Mutations in a nanobody directed at an ABM domain-containing protein

Target, the ABM domain-containing protein: MIYEIALLPIHPTHVDTFTHAFAEVAPLLSRAKGHVSHVLAQGIESPHQFNLIVQWQTLEDHAPGFEASEDHQVFMAHLTPYFSEEPTVYHVQGGAFETHAPTSPGGARLDDNRPTP

Starting nanobody, numbered sequentially rather than by an antibody scheme: QVQLVESGGGLVQAGGTLKLSCAASGSISSINQLAWYRQAPGKQRELVASINTVGITIYADSVKGRFTISKDNAENTLYLRMNSLKPEDTAVYYCKALTFEDSRFRSYWGQGTQVTVSS

Backbone model:
């Protein structure tokens, strides 16, 4: 599984309008061939720094696949006004996140039979 | 490669009007955003306004209602119309292009044009 990591620096005075703009164009990303899931995460240490994390089936589904599409042109057109500096984009390869049930009182796990990835 | 050349700066009295121009040349088809920044002596460069390929604009709060960013795609020229100028608007104004090509963002800057607003 491929993860795209996009570091998006946003103008401090436009954070709220950026998140609304992203929500409007997020369907263009969600419908892309090879898209699995994504999250737009706001920085805690740097609240004007956003991370767009996207799971792709393959690297080629993102670049050149999505990047060459008309949907990407619209996606970029709506988001680039908010960038305060050059975004950084890179990819990593890995498995899915592991999910663990909360520990019950006395240390017993809640009933979780799911196999690990 | 993108080259940017600003013009139209000068001296104006408070309340006056100026129009800045920025001519873009080179690999202009990769431009995703054009912007005006300004830098007063001893201060950091700050956003004034930006415009993207479909005409979506953003303005700094300090210039909203007074400044207008626009572009002429036929002439590859970015404009900034500045009305109701204040002494606080005195700065070197820079044109910036943000490009996206080969999966990479890059910024290009002009040399700047001086705007001086006298009280």
């Amino acid at each position: 599984m491929i993860y795209e990591i996009a570091l998006l620096p946003i103008h401090p005075t436009h954070v709220d309008t950026f998140t609304h703009a992203f929500a409007e164009v997020a369907p263009l990303l969600s419908r892309a061939k090879g898209h699995v899931s994504h999250v737009l995460a706001q920085g805690i240490e740097s609240p004007h720094q956003f991370n767009l994390i996207v799971q792709w089936q393959t690297l080629e589904d993102h670049a050149p696949g999505f990047e060459a599409s008309e949907d990407h042109q619209v996606f970029m057109a709506h988001l680039t006004p908010y960038f305060s500096e050059e975004p950084t984009v890179y990819h990593v390869q890995g498995g899915a996140f592991e999910t663990h049930a909360p520990t019950s009182p006395g240390g017993a796990r809640l009933d979780d039979n799911r196999p690990t990835p | 490669q993108v080259q940017l050349v600003e013009s139209g700066g000068g001296l104006v009295q408070a309340g006056g009007t100026l129009k800045l121009s920025c001519a873009a040349s080179g690999s202009i088809s990769s431009i995703n955003q054009l912007a005006w920044y300004r830098q007063a002596p001893g201060k950091q460069r700050e956003l004034v306004a930006s415009i993207n390929t479909v005409g979506i604009t953003i303005y700094a709060d300090s210039v909203k209602g007074r400044f207008t960013i626009s572009k002429d795609n036929a002439e590859n020229t970015l404009y900034l119309r500045m009305n109701s100028l204040k002494p606080e608007d005195t700065a070197v104004y820079y044109c910036k292009a943000l490009t996206f090509e080969d999966s990479r963002f890059r910024s290009y800057w002009g040399q700047g044009t001086q705007v001086t607003v006298s009280s």

All structures and binding effects were computed, and none was measured.

Carrying I to Y at position 58, the binder was predicted to bind far worse than the starting design. In CDR2, I58 had rested against the target's H14, P81 and Y82. The variant could not be placed reliably, so a poor fit of the larger ring was only an inference.

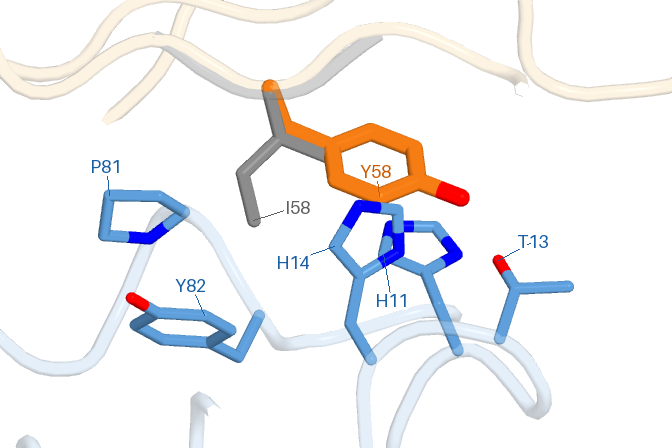
I to Y at 58, overlaid on the earlier pose near target H14, P81 and Y82, with the old side chain gray, the new one orange and target residues blue. The close-ups each come from a single predicted structure, whose polar contacts are dashed; only those that persist from model to model count as bonds in the text.

With L to M at position 98, the binder was modelled as a tighter partner. This CDR3 residue kept its contact with the target's F83 and traded E86 for E85. Unbranched, flexible methionine may have settled more easily along that loop. The design became the incumbent.

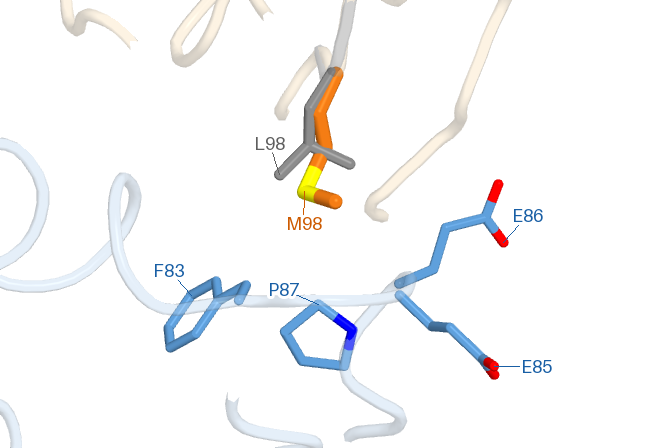
L to M at 98, beside target F83, E85 and E86.

For Q to V at position 33, V to M at 54 and S to N at 107, the computed effect was strongly unfavorable. Q33 in CDR1 had hydrogen-bonded to the target backbone at T80 and F83, which a valine side chain cannot do. V54 had touched target A77, and S107 had hydrogen-bonded to target E86. No dependable structure emerged to separate the effects.

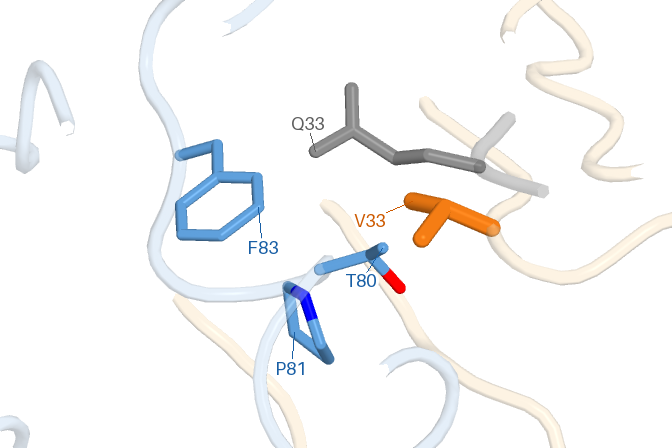
Q to V at 33, beside target T80, P81 and F83.

With N to Y at position 52 and M to F at 98, predicted affinity was much lower than the incumbent's. N52 in CDR2 had hydrogen-bonded to the backbone of target A77 and lain against A77 and P81, while M98 had met target F83 and E85. Either ring might have crowded its site, but the binding mode was uncertain.

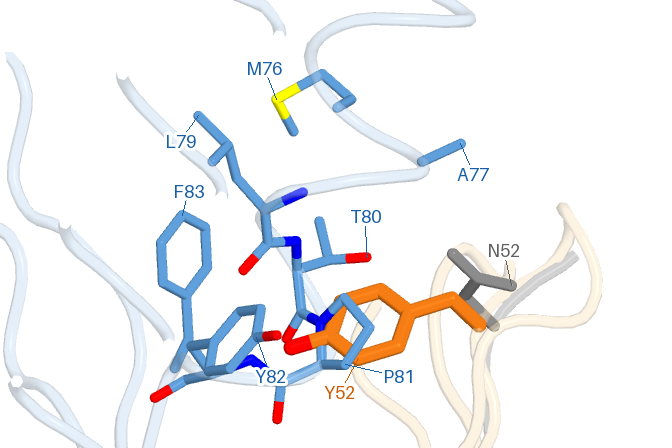
N to Y at 52, overlaid on the earlier pose near target A77, T80 and P81.

After Q to N at position 33, S to G at 50 and I to W at 58, the modelled grip loosened sharply. N33 bonded to target T80 but no longer to F83, and G50 lost serine's hydrogen bond to the backbone of target P81. W58 bonded to target Y82 and reached A21, leaving H14 and P81. Those new contacts apparently did not offset the losses.

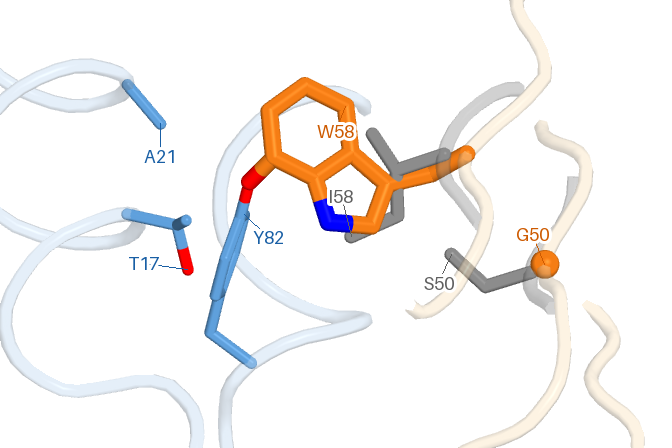
I to W at 58 and S to G at 50, with the old binder overlaid on the new pose near target T17, A21 and Y82.

Carrying S to T at position 103 and R to G at 106, both in CDR3, the binder was predicted to bind far worse. T103 touched target E67 without serine's hydrogen bond, while position 106 only grazed target E86 before and after. The bonds from binder Q33 to target F83 and binder S107 to target E86 also vanished, perhaps because the loop shifted.

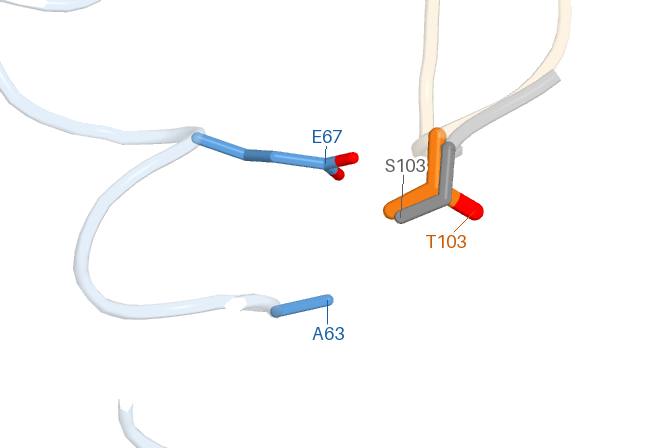
S to T at 103, beside target A63 and E67.

With N to Y at position 52, Y to D at 59 and F to I at 105, the binder was expected to be a much looser partner. N52 had bonded to target A77, and Y59's backbone to target H14. F105 in CDR3 had covered target M76, F83, E86 and P87, a broad patch for isoleucine to fill. The new arrangement was unresolved, leaving the cause open.

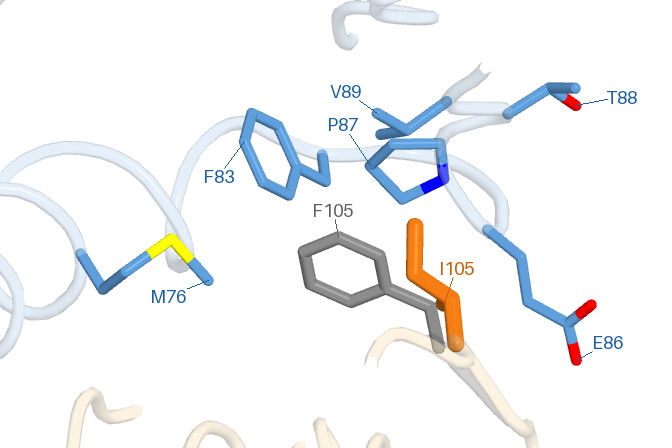
F to I at 105, overlaid on the earlier pose near target M76, F83, E86 and P87.

For N to W at position 32, Q to V at 33 and N to D at 52, the computed effect was unfavorable. W32 in CDR1 left target T80 for Q73 and M76. V33 lost the bonds to the target backbone, as did D52, whose carboxylate cannot donate to a carbonyl. Binder F100 also slipped off target M76. The lost hydrogen bonds were a plausible shared cause.

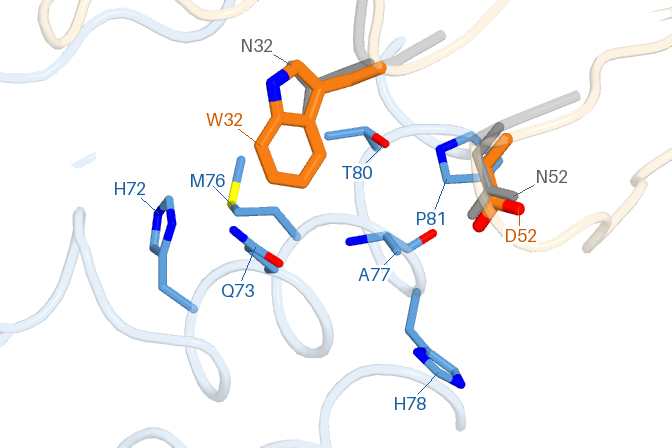
N to D at 52 and N to W at 32, near target Q73, M76, A77, T80 and P81.

With N to D at position 32, N to S at 52 and F to W at 105, predicted affinity was much higher. D32 kept its backbone bond to target T80, and the smaller S52 preserved asparagine's contacts with target A77 and P81. W105 retained phenylalanine's contacts and added target T80. Binder M98 gained target E86, while binder F100 left M76. The broader ring may have covered this largely hydrophobic patch better, though no mutation was isolated. All three entered the incumbent.

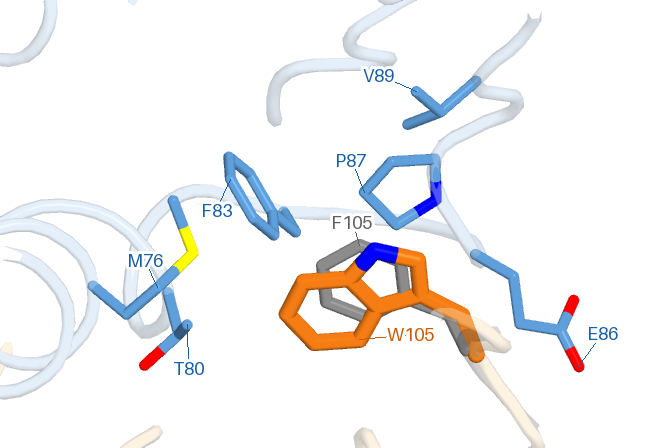
F to W at 105, among target M76, T80, F83, E86 and P87.

After T to I at position 53, I to M at 56 and W to I at 105, the modelled grip weakened greatly. In CDR2, I53 leaned more firmly on target A77, and M56 kept target H78 but exchanged P81 for Y82. The smaller I105 lost target T80 and E86. Bonds from binder D32 to target T80 and binder Q33 to target F83 also went, suggesting a wider disturbance.

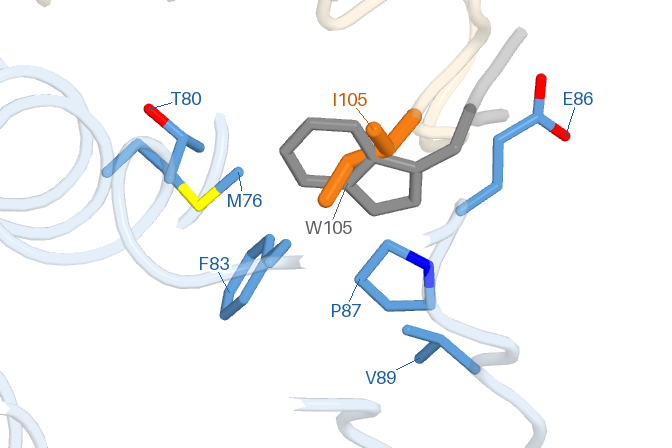
W to I at 105, among target M76, T80, F83, E86 and P87.

Carrying D to K at position 32 and S to G at 103, the binder was predicted to bind about like the incumbent, which stayed. Position 32 bonded to target T80 through its own backbone, which may explain why a charge reversal was tolerated. G103 gave up the hydrogen bond to target E67, so that bond seemed dispensable unless lysine compensated.

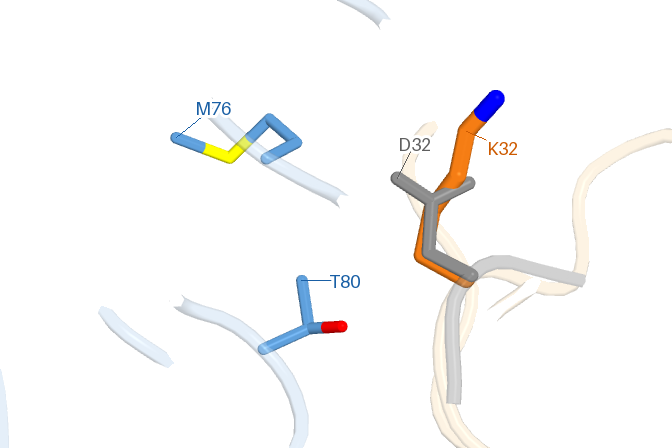
D to K at 32, beside target M76 and T80.

With S to L at position 52, F to H at 100 and S to R at 103, the binder was modelled as a far looser partner. Leucine had no hydroxyl to continue S52's bond to target A77. F100 in CDR3 had lain against target E67 and H72, and S103 had bonded to E67. Arginine might have paired with that glutamate, but no trustworthy complex showed whether it did.

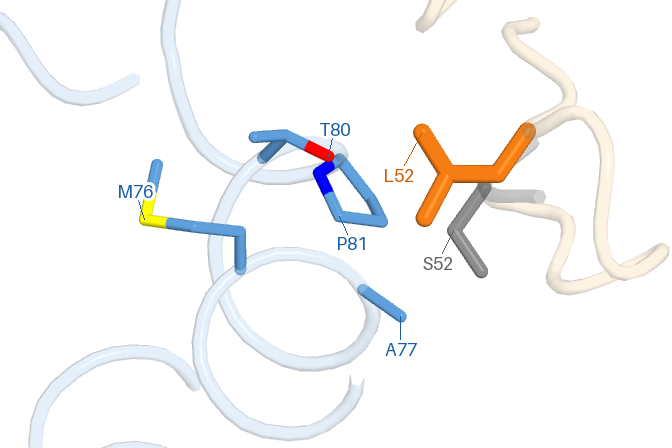
S to L at 52, near target A77, T80 and P81.

For I to N at position 58, the computed effect was strongly unfavorable. N58 formed hydrogen bonds to target H14 and the backbone of P81 but lost Y82, and binder Y37 gained a bond to target S84. Compact hydrophobic contact seemed more valuable here than added hydrogen bonds, which must repay the cost of shedding water.

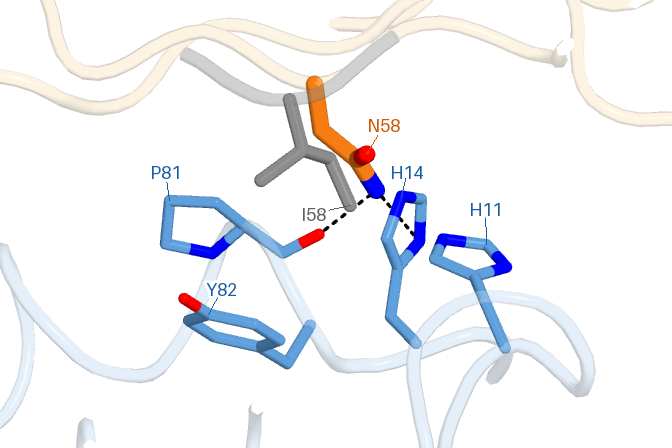
I to N at 58, beside target H14, P81 and Y82.

With G to D at position 55 in CDR2 and E to S at 101 in CDR3, predicted affinity was higher. Neither position touched the target consistently before or after, and binder M98 lost target F83, so the contacts did not explain the gain. Both mutations joined the incumbent.

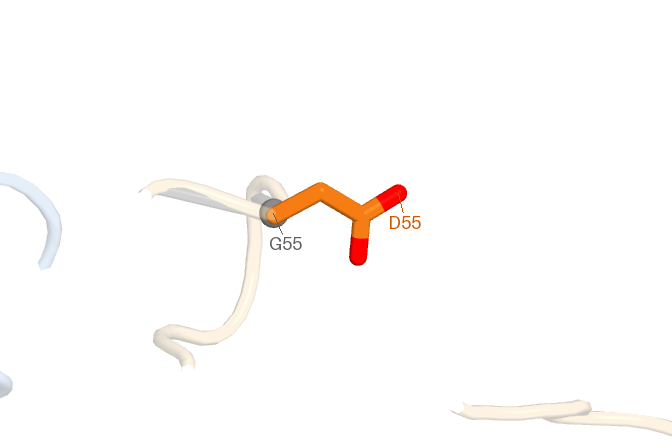
G to D at 55, with no target residue near enough to draw.

After S to P at position 50, the modelled grip loosened greatly. Proline still touched target P81 but had no hydroxyl to bond to its backbone. The bonds from binder Q33 to target F83 and binder Y59 to target H14 disappeared too, suggesting that serine helped align its neighbors.

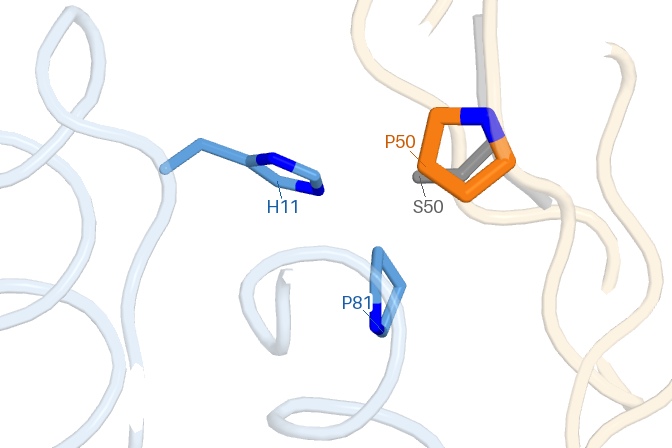
S to P at 50, beside target H11 and P81.

Carrying S to D at position 107, the binder was predicted to bind worse. Serine had bonded to target E86 through both backbone and side chain, whereas aspartate lost those bonds and put a negative charge beside the glutamate. Repulsion and lost bonding probably outweighed new contacts from binder Y37 to target S84 and binder M98 to target F83.

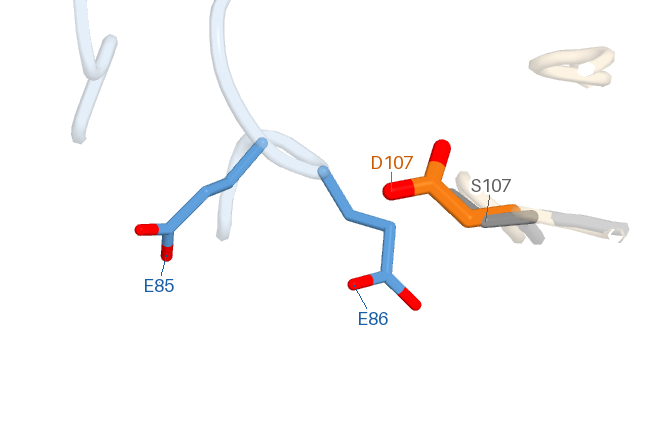
S to D at 107, beside target E85 and E86.

With S to I at position 50, the binder was expected to be a much looser partner. I50 touched target H11 and P81 but, like glycine and proline, lacked the hydrogen bond to P81. Binder Q33, S52 and Y59 also lost contacts. The position appeared to need a small donor more than extra hydrophobic surface.

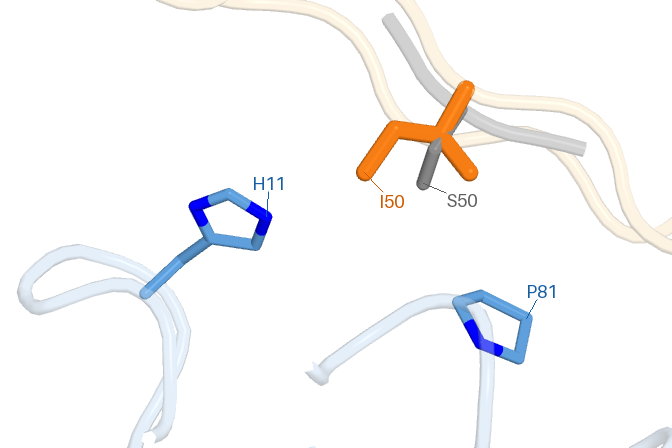
S to I at 50, beside target H11 and P81.

For S to G at position 52, I to V at 58 and Y to T at 59, the computed effect was unfavorable. V58 kept isoleucine's target partners, and T59 kept the backbone bond to target H14. G52 lost its bond and contact with target A77, and binder S50 lay less closely against target P81. The missing serine was a likely contributor, though it was not tested alone.

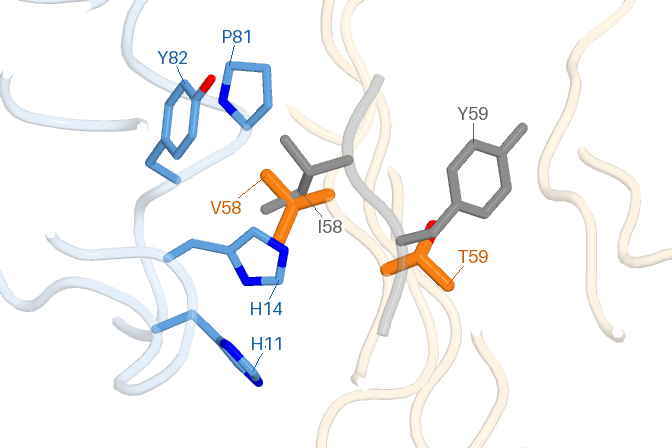
I to V at 58 and Y to T at 59, near target H11, H14, P81 and Y82.

The best design overall carried D32, S52, D55, M98, S101 and W105. It had a confidently modelled interface and was predicted to bind far better than the start.

Its sequence: QVQLVESGGGLVQAGGTLKLSCAASGSISSIDQLAWYRQAPGKQRELVASISTVDITIYADSVKGRFTISKDNAENTLYLRMNSLKPEDTAVYYCKAMTFSDSRWRSYWGQGTQVTVSS

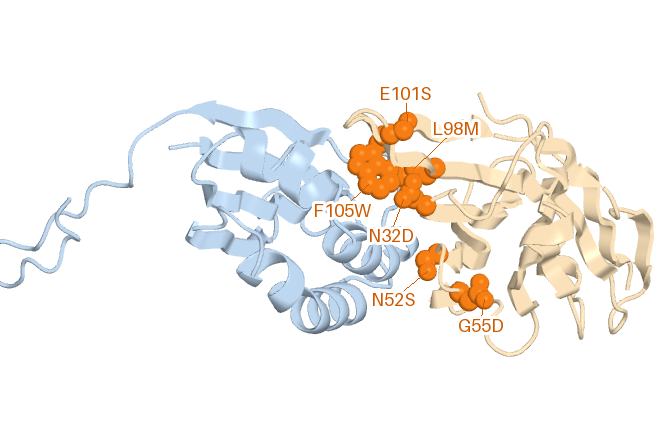
The final complex, with the target pale blue, the binder pale orange and side chains that differ from the start as orange spheres.

The predictions favored a binder that offered hydrogen bonds to the target backbone at A77, T80, P81 and F83, using small serines at 50 and 52 and glutamine at 33. They favored compact, hydrophobic isoleucine at 58 against target H14, P81 and Y82, flexible methionine at 98 along E85 and E86, and neutral serine at 107 bonding to E86. The best designs laid a broad aromatic at 105 across target M76, T80, F83, E86 and P87, and kept F100 against E67 and H72. Position 32 appeared to accept either charge.

The predictions disfavored replacing S50, putting tyrosine or asparagine at 58, and placing an acid at 107 beside target E86. Designs with a bulky residue or no side-chain donor at 52, a shorter residue at 33 or isoleucine at 105 also fared worse, although that evidence came only from combined mutations.